A site made of beta strands and their bordering loops poses a problem of mixed chemistry. Aromatic rings lie among hydroxyl groups and charged side chains, and a partner that covers them must make up for the water it displaces. The target here is a DUF4469 domain-containing protein from Riemerella, possibly a single domain of it, and the partner is a helical minibinder of 94 residues. All structures and outcomes below are a model's predictions, and real binding may differ.

Target sequence: MSVFSITDKATGKADGTLTKGKNAEIKGTYIKIDGDNPKNGIVFKNLDNQNEVKLAKDSIVINEPSRVLILVPSDLEAGNYELSITTQSSKGSILLKEPRTETLNTPITIV

Starting binder: LSRKELRRLLKEARQKIMFFLAKVDNGQTEGLKSDYKEIVDIQRIIAKGLGEEVEKDAAKYFKRAEKNIKSGNYDDTASNILDIAGVLKFDLEN

Predicted starting complex, target first:
Amino acid sequence: MSVFSITDKATGKADGTLTKGKNAEIKGTYIKIDGDNPKNGIVFKNLDNQNEVKLAKDSIVINEPSRVLILVPSDLEAGNYELSITTQSSKGSILLKEPRTETLNTPITIV
Amino acid sequence: LSRKELRRLLKEARQKIMFFLAKVDNGQTEGLKSDYKEIVDIQRIIAKGLGEEVEKDAAKYFKRAEKNIKSGNYDDTASNILDIAGVLKFDLEN
């Protein structure tokens, strides 16, 4: 699993700035969120207060091995975040016993 | 090609993929079809070196990538290239 980029679909920017209530697209390899483990999902961690917000399943609009489109929560506090993806996705159709987590290298700014 | 050389070619393709994605994400289209060709030429070499089953698994993504680059659908092309990279990485790590 690797993350290559994240793009704000409201602005077209790929610099880590994301707009509340608008879509963001994550491109990578084997980033599909799959499996029954409750840890699977996307988490925004606020870097100022360490609060974490796990994205609702319904806000994962596209969920493909190379592309995940999300709806950024409209009530997410503006600020600087760390974004992570946790999934049991593996090569082919085989699911991992334990999920793995990848943190995006791109610093995230919610506006 | 040895497995060491195939892994090195995969890393080279990965670097070129990152450059391709940066252009697509910034709306830069100049030279993008040439950049695409460099990437898939390397990926085809890797796929052949890994064997017929890998070539079969990647075939649909190569076809989709070619259709999308010809149509100017560069965001979809980027996704196809990444799907190929995923297929090729499976055989090197397992």

Each candidate carries substitutions in the binder and is compared with the parent, the best design up to that point. The first parent is the starting binder, which the model cannot place on the target with confidence.

S79->V, in helix 4, ranks far better and becomes the parent. The binder now takes a defined position, with V79 against the target's K27 and R67. Both have hydrocarbon stems beneath their charged tips, and valine probably suits these better than a small, polar serine does.

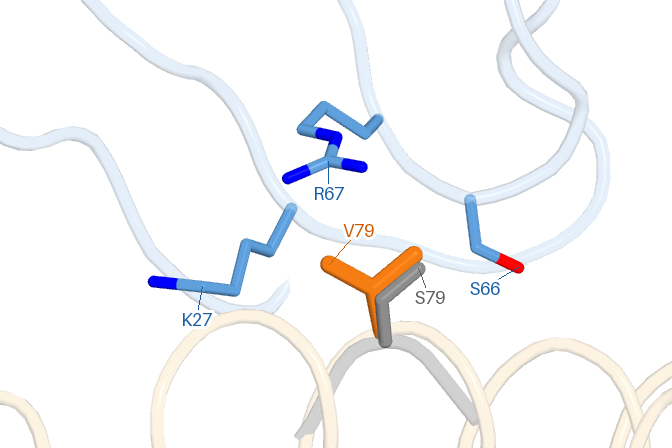
S79->V beside target K27, S66 and R67, with the old side chain in gray, the new one in orange and the target's residues in blue. Dashes in these pictures mark polar contacts in a single prediction; the description keeps to bonds found in a majority of the models.

A78->S + G86->I is far less likely to bind, by the model. In the parent, these helix 4 residues both meet the target: A78 rests on K27, and G86 makes a backbone hydrogen bond to Y30. The candidate has no reliable placement, and either substitution could be responsible.

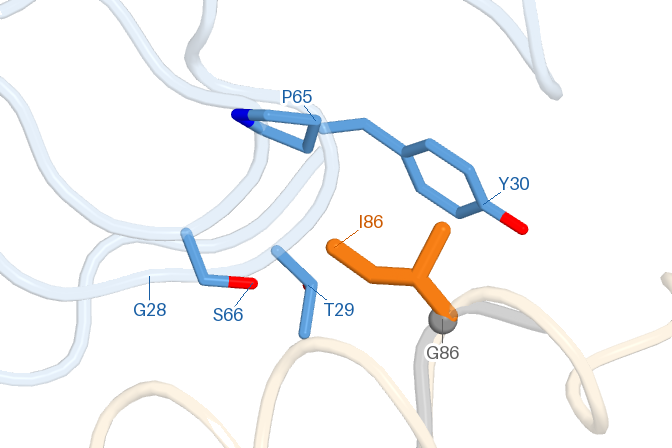
G86->I laid onto the parent's pose, near target G28, T29, Y30, P65 and S66.

G86->I + V87->E also ranks far worse. The parent's V87 only grazes target Y30, so there is little contact to lose there, yet the complex again becomes uncertain. Suspicion falls on the isoleucine shared with the previous candidate.

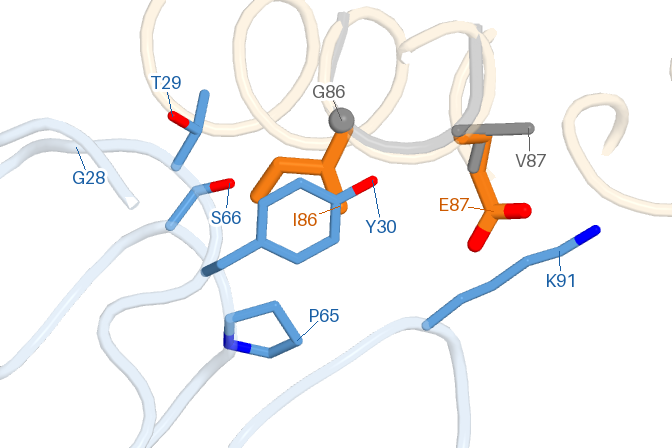
G86->I + V87->E superimposed on the parent's pose, with target Y30, P65, S66 and K91 among the residues shown.

G86->I alone ranks far worse, so this substitution is enough to unsettle the complex. Glycine has only a hydrogen for a side chain, which lets a helix come close to another surface. A branched side chain probably holds helix 4 too far away for its backbone to bond with target Y30.

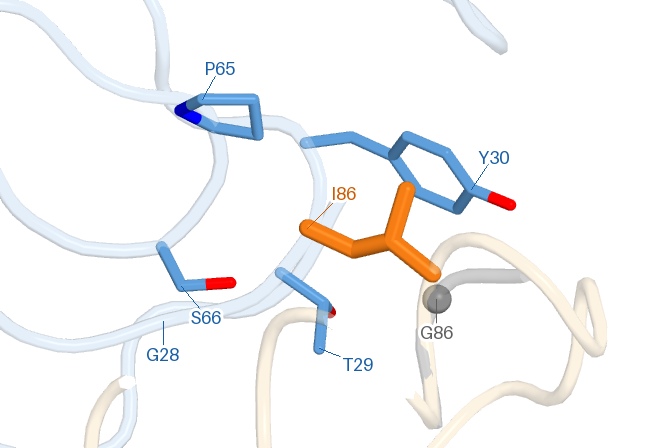
G86->I on the parent's pose, facing target G28, T29, Y30, P65 and S66.

With V79->I + L82->R, the model finds binding far less likely. The parent's L82 lies in helix 4 against target F4, K27, G28 and T29, and the candidate keeps no dependable interface. Arginine would plausibly bury a positive charge beside K27, although the extra bulk at position 79 may contribute as well.

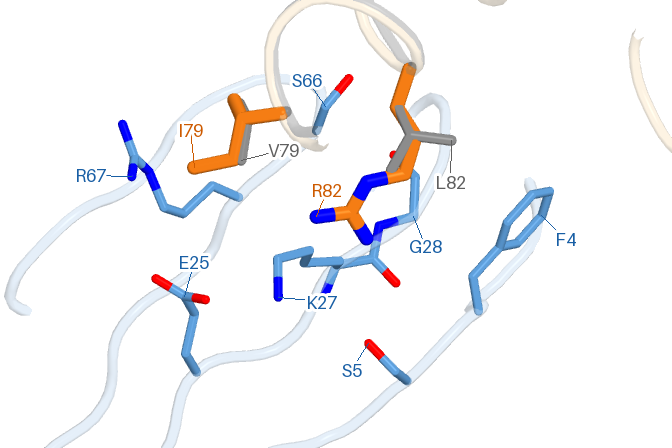
V79->I + L82->R laid onto the parent's pose, near target F4, K27, G28 and R67.

K56->R + D91->A ranks about the same, and the parent stays. Position 56, in helix 3, has no lasting contact with the target as either residue. Alanine at 91, in helix 4, gives up a salt bridge to target K91, which suggests that this ion pair adds little, as is common for pairs exposed to water.

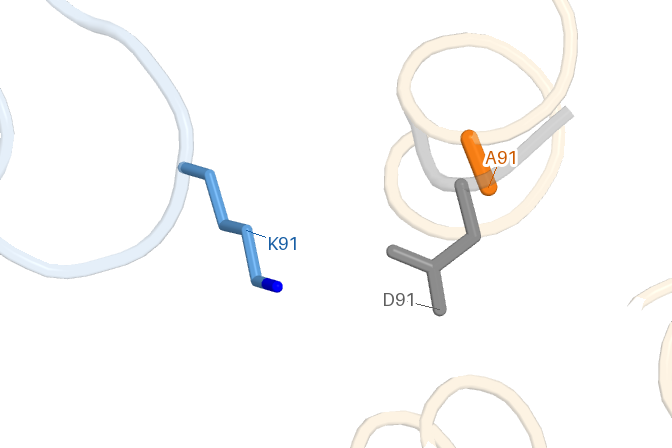
D91->A and target K91.

D76->Y ranks far worse. D76, early in helix 4, forms a salt bridge with target R67, and with tyrosine there the model no longer settles on a complex. This ion pair appears to matter, though the bulk of the ring could add to the cost of losing the charge.

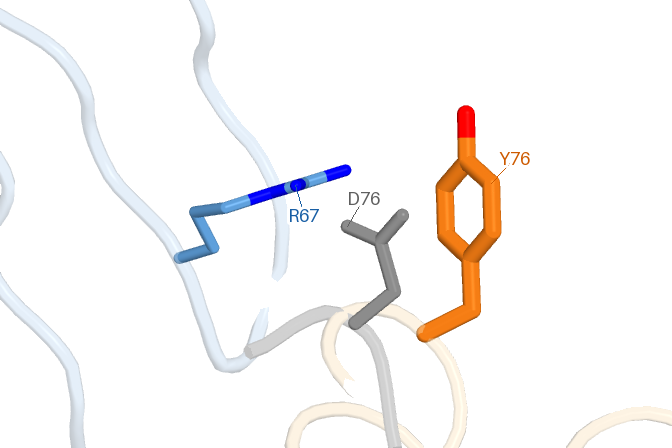
D76->Y and target R67.

R14->N + D76->L likewise comes out far worse. It removes the same salt bridge and also shortens R14 of helix 1, which hydrogen bonds to target S2 and lies against F4. The loss of a defined complex fits a need for aspartate at 76, but the two effects cannot be separated.

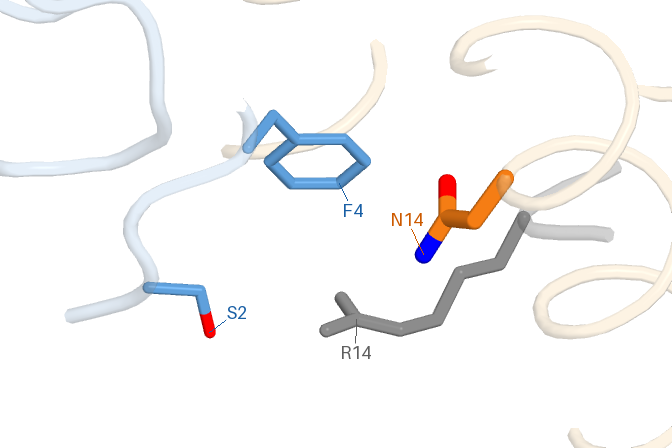
R14->N beside target S2 and F4.

D83->S + K89->T, both in helix 4, is less likely to bind according to the model. Serine retains the hydrogen bonding of D83 to target S66, including the backbone bond, while threonine loses only the glancing contacts of K89 with target S2 and Y30. These small changes do not clearly explain the decline.

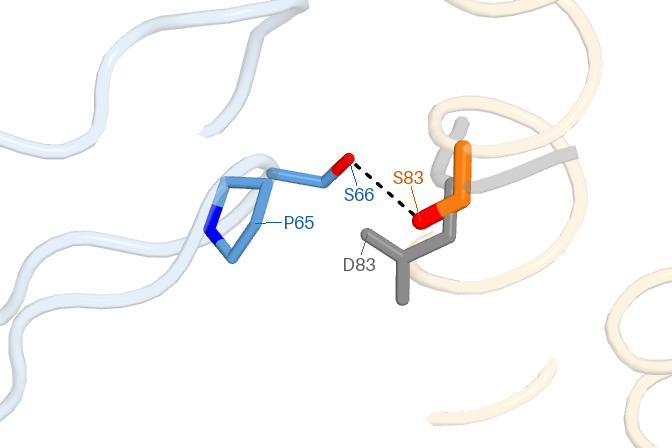
D83->S beside target P65 and S66.

R14->K + D57->E ranks worse, although both charges are conserved. Lysine still lies on target F4 but loses the hydrogen bond to S2. In helix 3, the salt bridge from D57 to target K91 dwindles to a faint touch, and elsewhere the binder's L82 loses contact with target T29. The length and shape of a side chain seem to count as well as its charge, at one or both positions.

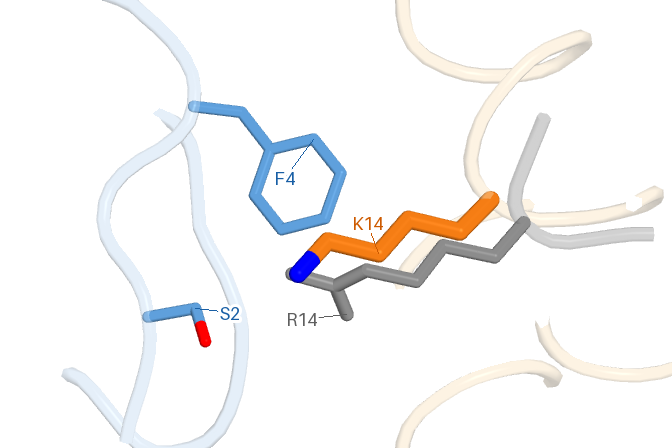
R14->K beside target S2 and F4.

V40->T ranks far worse. V40, in helix 2, has no persistent contact with the target, so the interface does not explain why the placement becomes uncertain. Threonine replaces a methyl group with a hydroxyl, which may disturb the packing of the binder's own helices.

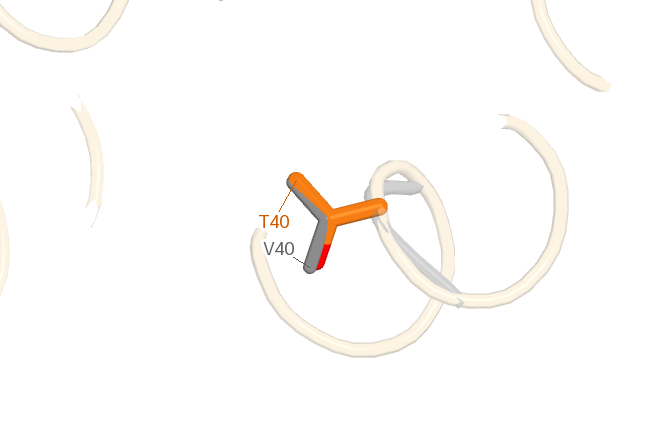
V40->T laid onto the parent's pose, with no target residue near enough to be drawn.

G86->L + F90->V ranks far worse, with no reliable placement. In the parent, G86 and F90 of helix 4 both make backbone hydrogen bonds to target Y30, and the F90 ring lies against Y30 and K91. Leucine probably crowds position 86 much as isoleucine would, and the loss of the ring may add to the damage.

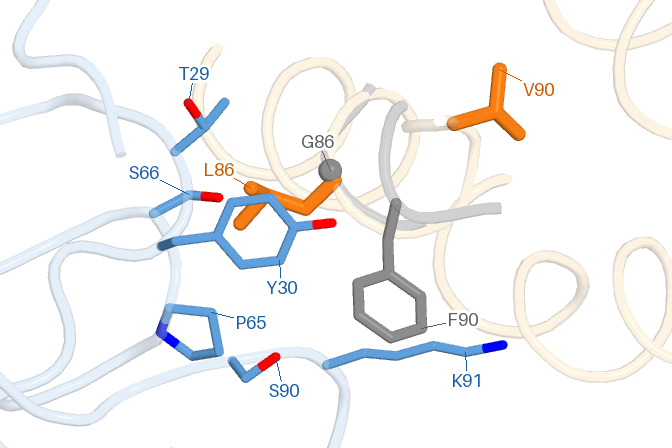
G86->L + F90->V laid onto the parent's pose, near target T29, Y30, P65, S66, S90 and K91.

D35->Q + V87->E is more likely to bind, by the model, and both substitutions pass into the parent. Where valine brushed target Y30, E87 makes a salt bridge to target K91. Position 35, in helix 2, has no stable contact with the target before or after, so the new ion pair is the likelier cause, though it is not tested alone. The earlier poor showing of V87->E can be accounted for by the G86->I that accompanied it.

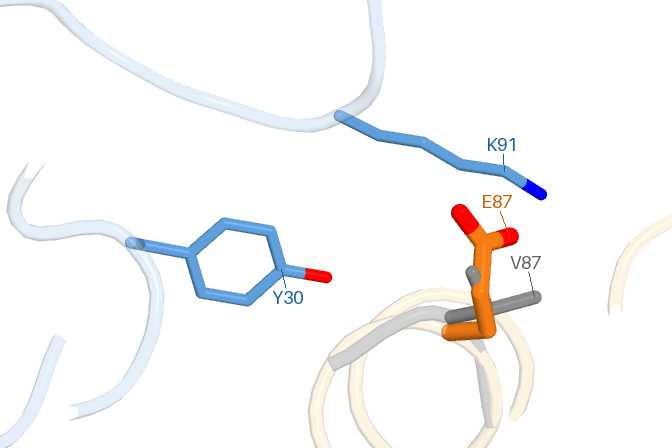
V87->E beside target Y30 and K91.

D25->F + V79->A ranks far worse and leaves no trustworthy complex. The parent's D25, in helix 1, hydrogen bonds to target S5, touches A14 and pairs with K27, and phenylalanine can make neither polar interaction. Alanine at 79 also trims the surface offered to target K27 and R67. Either loss could suffice.

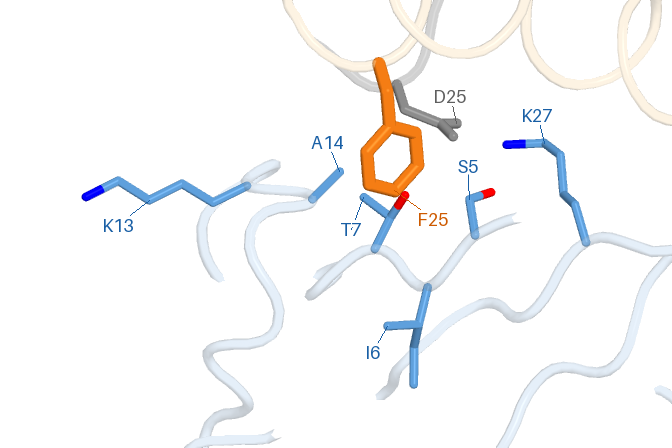
D25->F superimposed on the parent's pose, near target S5, T7, A14 and K27.

L21->I + F90->Y ranks better and is adopted as the parent. Each position keeps its partners: residue 21 in helix 1 lies on target F4, and the ring at 90 in helix 4 lies against target Y30 and K91. New packing appears nearby, between the binder's I17 and target F4 and between its E87 and target K91. The pair may seat the helices more snugly, but neither substitution can be credited alone.

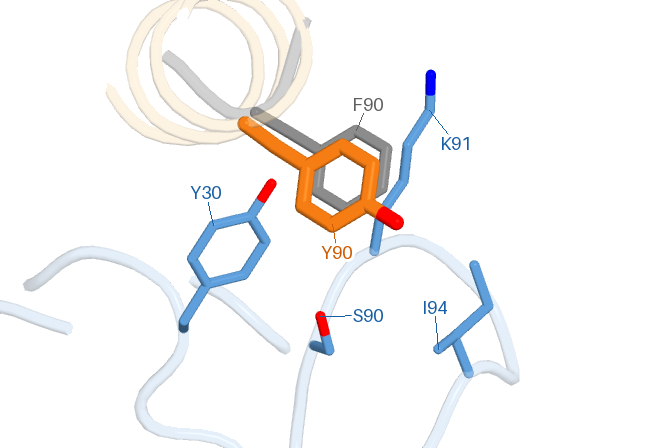
F90->Y among target Y30, S90, K91 and I94.

M18->A leaves the ranking essentially unchanged and is not carried forward. Alanine at this helix 1 position still touches target F4, which suggests that the far end of the methionine contributes little.

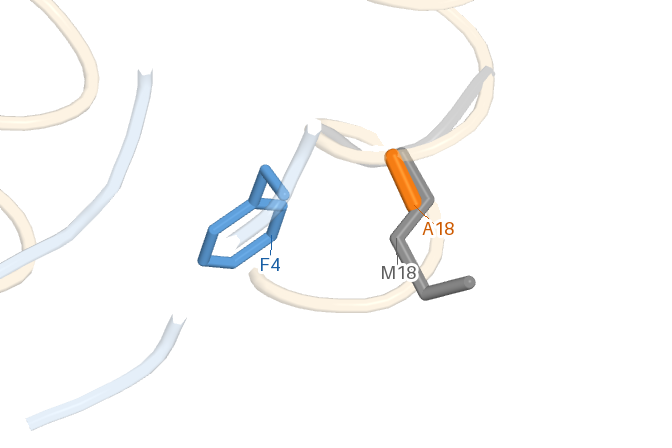
M18->A and target F4.

The best design overall is therefore the one carrying L21->I + D35->Q + S79->V + V87->E + F90->Y. It ranks far better than the starting binder, and its interface is predicted with confidence.

Final binder: LSRKELRRLLKEARQKIMFFIAKVDNGQTEGLKSQYKEIVDIQRIIAKGLGEEVEKDAAKYFKRAEKNIKSGNYDDTAVNILDIAGELKYDLEN

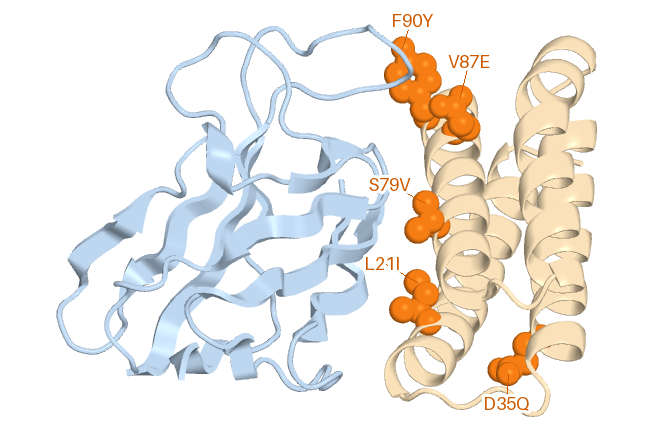
The whole final complex, with the target in pale blue, the binder in pale orange and the side chains that differ from the start as orange spheres.

The predictions favor a binder that meets this target with nonpolar side chains on helices 1 and 4. Target F4 is covered by I17, M18, I21 and L82, together with R14, which also hydrogen bonds to target S2. The small A78 and V79 rest on target K27 and R67, and valine in place of serine at 79 is the one gain traced to a single substitution. Farther along helix 4, glycine at 86 appears to let the backbone reach target Y30, and an aromatic ring at 90, tyrosine in the best design, lies on Y30 and K91.

Around this packing, the predictions favor acids facing the target's basic residues: D25 toward K27, D76 toward R67, D75 toward both despite its closeness to target E25, and E87 toward K91. D83 adds hydrogen bonding to target S66, while binder positions 18 and 91 appear tolerant of alanine. The predictions weigh against bulk at 86, loss of the aspartate at 76 and a polar threonine at 40. On the weaker evidence of paired substitutions, they also disfavor a positive charge at 82 and the replacement of R14 or D25.